Side-chain substitutions in a minibinder against an acyl carrier protein

A serine at the start of a helix is the most distinctive residue of the site on this target, an acyl carrier protein from Actinomycetes. The binder is a 93-residue miniprotein that meets it with two helices. All structures here are computed, and every effect on binding is a prediction drawn from them, not a measurement.

Target: MSTDMGTDVGTDVLKDIVGMLVDVVGEDFLLDLDVGLDTTFNEDLALESIEFVALAEKLQRRYGERVEFAAFIAGMDLDQIMRMTVGDLVRHVESRLRPAGL

Starting binder: SKHKTLEELLEEYEKLEKILDEFREDANKYFKIYKKYSKDNPDDPKGETLLRRLDQLFNFYSIFMNMGEKVAKKIEKKEKSKKKKKKKKKKKK

Folding the sequences together gives this model.
């Protein structure tokens, strides 16, 4: 069986990130949240600092150095971070996995 | 996109202080966990995982510290501007 590859990267990225969130905050917390692209990290998920860091580590392990999550956050101001959604993260990851130009 | 009032900057700084306190508290807790675990289990790969988590806590702490410095400078600039306006009064005759 294929281990990966050949599936839509965008769909796989959202699924991967939701799985990471389950690992970080627990499935029970997410049951009533209906996590999707519009889910916010600050207001909806309310990640504590250690949970935020755990997510960053999981992103690094899953996608490697091509996904520079700390640099992504460092390029934001606080208002952007407070409004950041799961969709923003998905798009960032997709942009880093996509070949440049083509 | 442009400017923020002094009150908006003060609110932003207060939010950043809370974020920094949280990362600082977690960094301190994780440092103690890492030190104890690594001393007791020097060859265990879990020690390296704890260290990476700690490094990330410090990395994000530094990022938010830099944001706080930028906001503090904007606050200082606005406070100086307010003092300058208070000192300059008459002049319109």

The binder's first helix lies against that serine, target S49, and against target I50 and L78. Its second helix covers a largely hydrophobic surface running from target V53 through A70 and I73 to I81. Substitutions always refer to the binder, and each candidate is built on, and compared with, the best design so far.

The first candidate, K4R with F23L, ranks lower. Binder K4 originally forms a salt bridge with target D79, and binder F23 rests on target S49. Arginine keeps the charge and leucine gives up the ring, but the complex is no longer modeled reliably, so neither can be singled out.

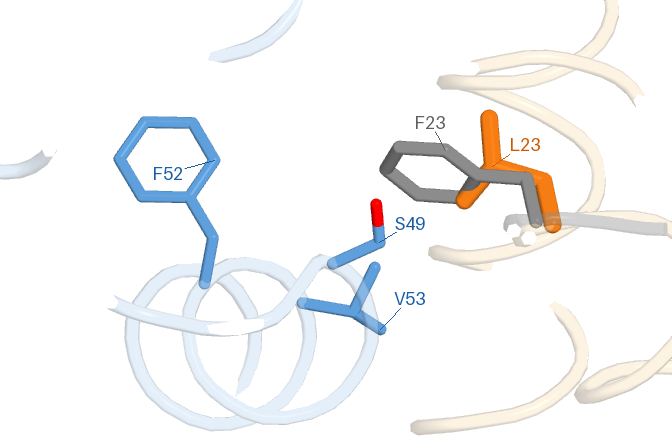
F23L beside target S49, F52 and V53, with the old side chain in gray, the new one in orange and target residues in blue. Dashes in these pictures mark polar contacts in a single prediction; only those that persist from model to model count as bonds in the text.

For E22N with F60I, the predicted effect is negative. Binder E22 hydrogen-bonds to target S49 through a backbone group, while binder F60 lies among target F52, A56, F69, A70 and I73. The new placement is uncertain. Isoleucine may underfill that hydrophobic hollow, although E22N could also contribute.

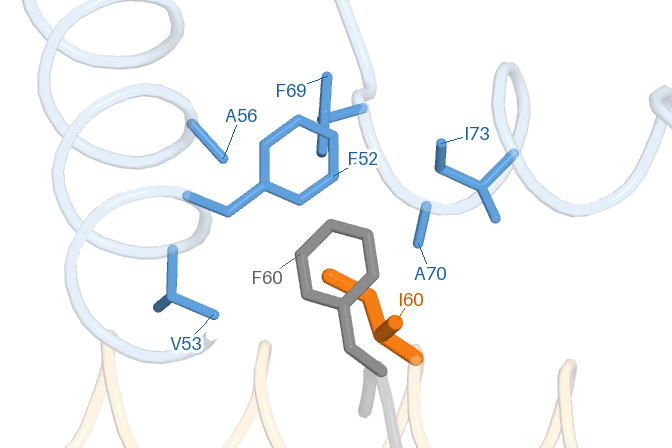
F60I among target F52, V53, A56, F69, A70 and I73.

Q56E leaves the ranking essentially unchanged. Glutamine and glutamate have similar shapes and both lie against target V53, so the added charge appears to be tolerated. The substitution is not kept.

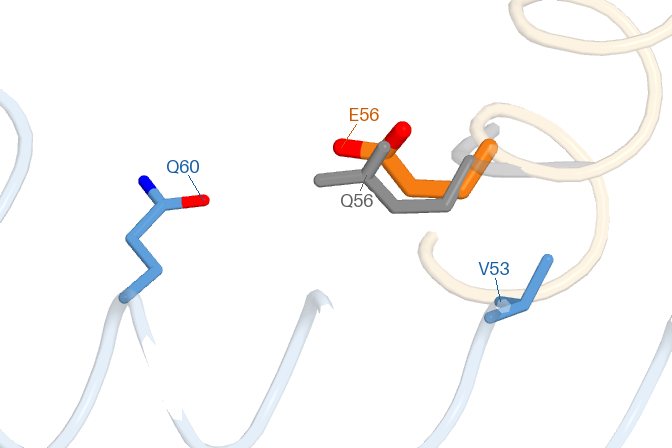
Q56E near target V53 and Q60.

Combining D26Q and I63L ranks lower. Binder D26 hydrogen-bonds to target S49 and the backbone of I50, a typical role for aspartate at the start of a helix, and binder I63 touches target A70 and A74. A longer, neutral residue at 26 or different branching at 63 could disturb the fit, but no dependable arrangement emerges to show which.

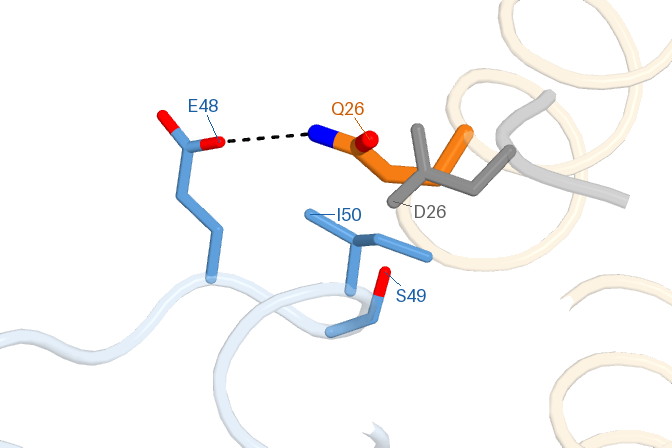
D26Q next to target E48, S49 and I50.

T49H with I63F also has a negative predicted effect. Binder T49 only grazes target E57, whereas position 63 faces target A70 and A74 directly. A phenyl ring may be too bulky there, though the pairing and an unresolved binding geometry leave this tentative.

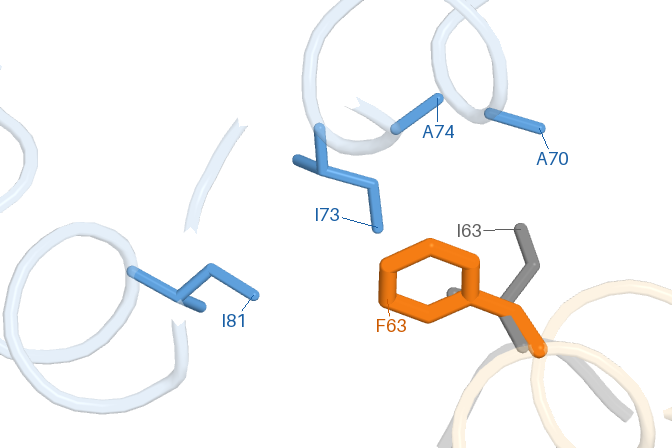
I63F facing target A70, I73, A74 and I81.

M67Q alone ranks far lower. Binder M67 sits against target I81, and with glutamine the binder has no well-defined position. Putting a polar amide where a flexible, nonpolar chain meets isoleucine plausibly costs packing without adequate compensation.

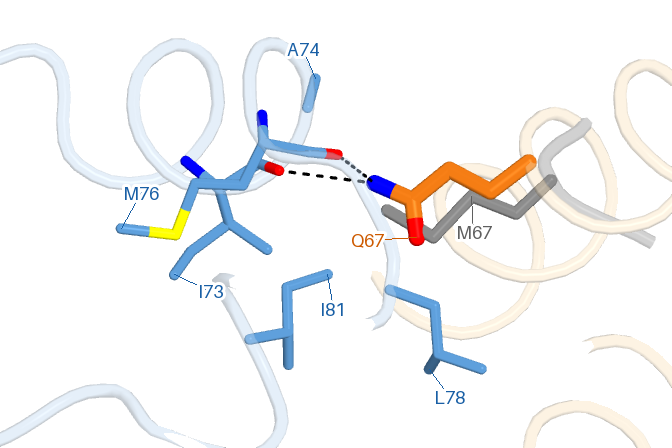
M67Q near target I73, A74, M76, L78 and I81.

With L16F and M67Q together, the predicted effect is negative. Binder L16 contacts target L78 and binder M67 contacts target I81, but their replacements cannot be located with confidence. Because M67Q is unfavorable by itself, this says little about L16F. The starting sequence remains the best design so far.

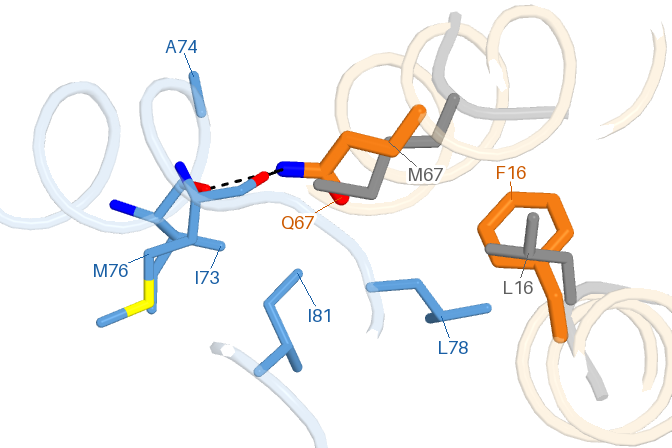
M67Q and L16F with target I73, A74, M76, L78 and I81.

The candidate carrying P45E and I63V ranks higher, and both substitutions are carried forward. Binder V63 keeps the contacts with target A70 and A74 and adds I73, while position 45 has no persistent partner before or after. Elsewhere, binder R52 gains target R61, binder Q56 gains target A56, binder L57 leaves target I50, and binder R53 approaches the like-charged target K58. Valine may let the helix seat more closely, and removing proline may steady it; their shares cannot be separated.

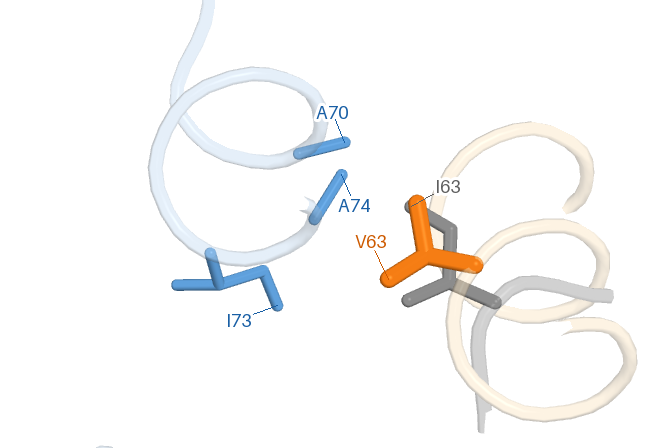
I63V against target A70, I73 and A74.

K15I has a positive predicted effect and joins the best design so far. Both side chains contact target L78. The partner is the same, so the gain probably reflects a branched hydrocarbon suiting leucine better than a charged lysine does.

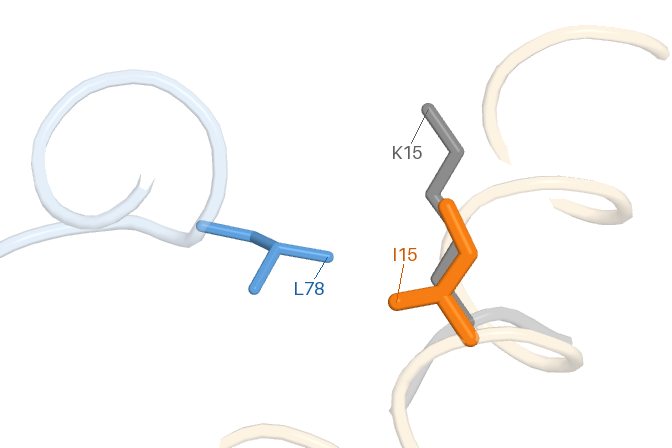
K15I beside target L78.

D44S with M67K ranks about level and is set aside. Binder position 44, in a loop, has no lasting contact in either form. In the best design so far, binder M67 touches target D77, L78 and I81. Lysine instead lies along target I73, A74 and I81 and hydrogen-bonds to the backbone of I73, A74 and M76, apparently trading one useful set of contacts for another.

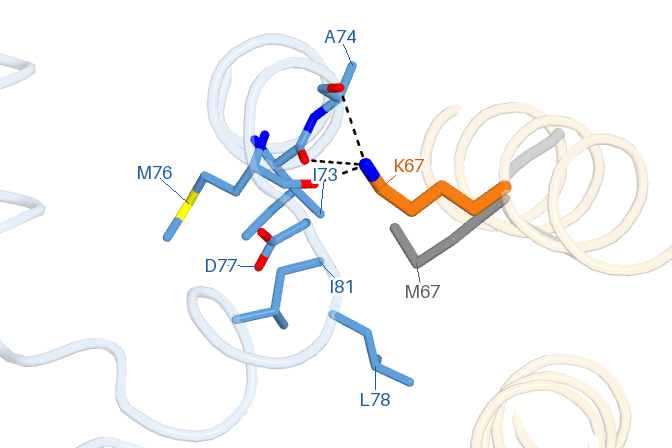
M67K with target I73, A74, M76, D77, L78 and I81.

F23M with V63A has a strongly negative predicted effect. Binder F23 covers target S49 and V53, but methionine only brushes S49. Alanine at 63 retains target A74 and loses A70 and I73. Binder E22 also loses its packing on target S49, and binder D26 its hydrogen bond to that serine. Both regions loosen, so either substitution may be responsible.

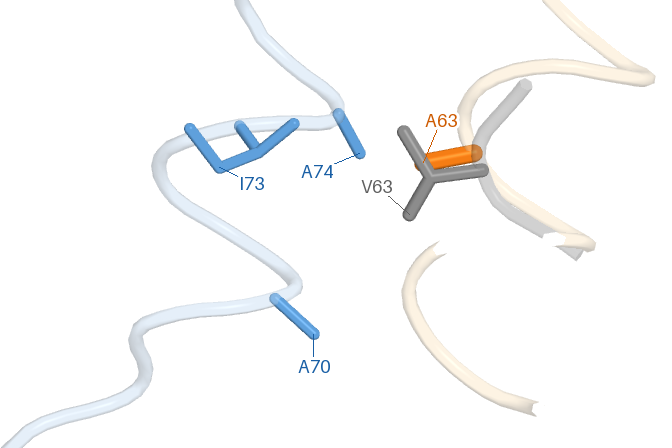
V63A opposite target A70, I73 and A74.

On its own, M67K is predicted to be neutral and is not adopted. Lysine again exchanges target D77 and L78 for I73 and A74, retains I81 and forms the same backbone hydrogen bonds, while binder E22 slips off target S49. Its long chain and terminal amine, well suited to carbonyls at the end of a helix, may explain why it is tolerated where glutamine is not.

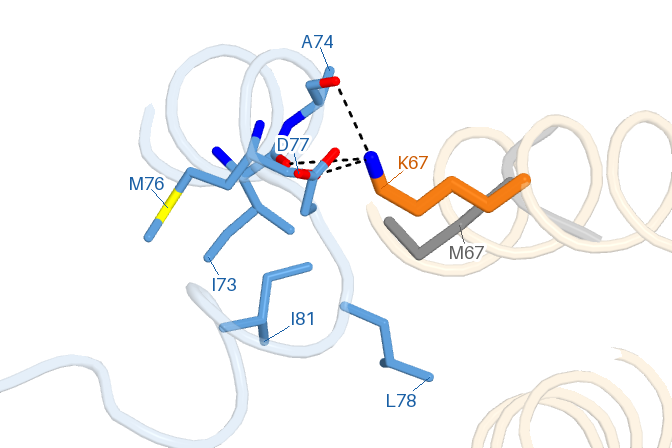
M67K alone, with target I73, A74, M76, D77, L78 and I81.

K29F makes no appreciable difference to the ranking. Neither residue engages the target consistently, so the ring gains nothing evident, and binder E22 again loses target S49. K29 is retained.

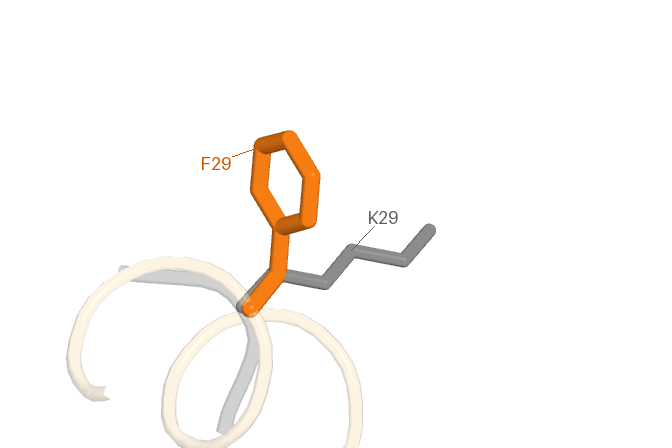
K29F, with no target residue close enough to draw.

The predicted effect of D43E with G68V is neutral, and neither is kept. Both positions lack stable target contacts before and after. Binder M67 shifts from target L78 toward I73, and binder E22 leaves target S49, without evident consequence.

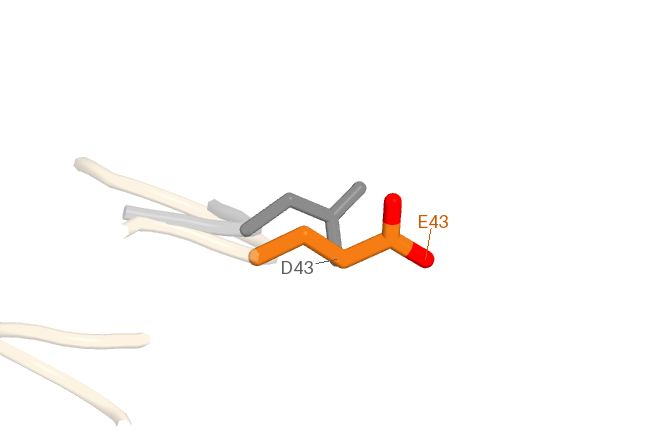
D43E, with no target residue near enough to be shown.

D44S paired with K90L likewise ranks about the same and is dropped. Neither position holds a contact with the target in either form. Binder E22 once more loses target S49, suggesting that this packing matters little.

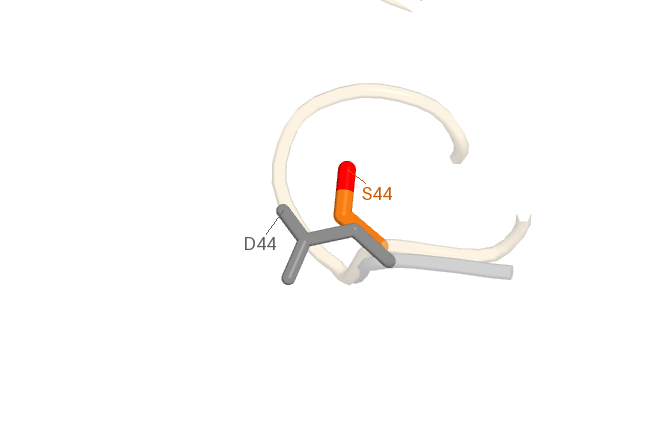
D44S, with no target residue within drawing range.

L57A with M67K ranks far higher, and both are carried forward. Alanine keeps leucine's contact with target V53, and lysine replaces methionine's contacts as before, bonding to the backbone of target I73, A74 and M76. Binder Y30 now reaches target V53 and binder D26 packs against target S49, while the salt bridge from binder K4 to target D79 and the packing of binder E22 disappear. Since M67K alone is neutral, the gain points to L57A, either by itself or in cooperation with lysine. The smaller side chain may make room for the first helix to close in.

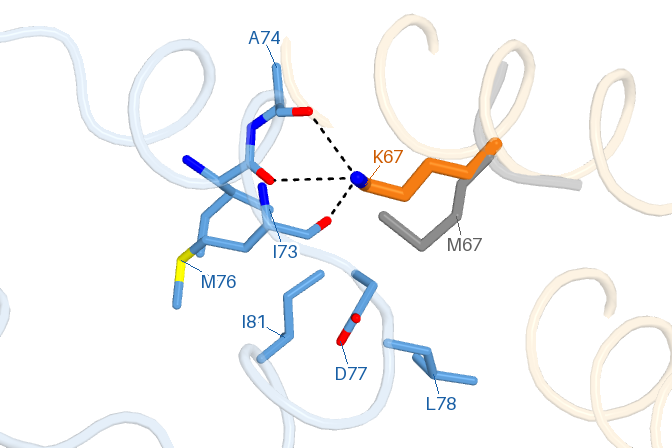
M67K in the L57A candidate, with target I73, A74, M76, D77, L78 and I81.

This candidate is the best overall and ranks far higher than the start. It carries K15I, P45E, L57A, I63V and M67K, and its interface is modeled with confidence. In it, binder E45 forms a salt bridge with target R61, and binder R52 and R53 pair with target E57.

Final binder: SKHKTLEELLEEYEILEKILDEFREDANKYFKIYKKYSKDNPDDEKGETLLRRLDQAFNFYSVFMNKGEKVAKKIEKKEKSKKKKKKKKKKKK

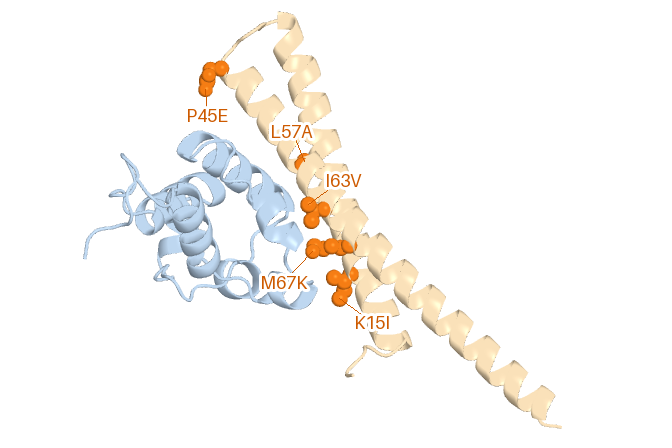
The final complex, with the target in pale blue, the binder in pale orange and side chains that differ from the start as orange spheres.

For this target, the predictions favor hydrophobic side chains closely matched to the available space. On the binder, that means isoleucine at 15 beside L16 to cover target L78, phenylalanine at 60 in the hollow around target F52 and F69, and F64 against target I73 and I81. Smaller residues appear to suit two places: alanine at 57 against target V53, and valine at 63 against target A70, I73 and A74. Around target S49 and I50, the favored design keeps binder D26 for hydrogen bonding, with the rings of F23 and Y30 alongside. Position 67 needs a long chain over target I81, either methionine or a lysine that also reaches the target backbone.

The clearest thing to avoid is glutamine at 67. On the weaker evidence of paired substitutions, the predictions also disfavor replacing binder F23, D26 or F60, and placing leucine, phenylalanine or alanine at 63. Substitutions at binder 29, 43, 44, 68 and 90, which make no steady contact when tested, offer no predicted benefit.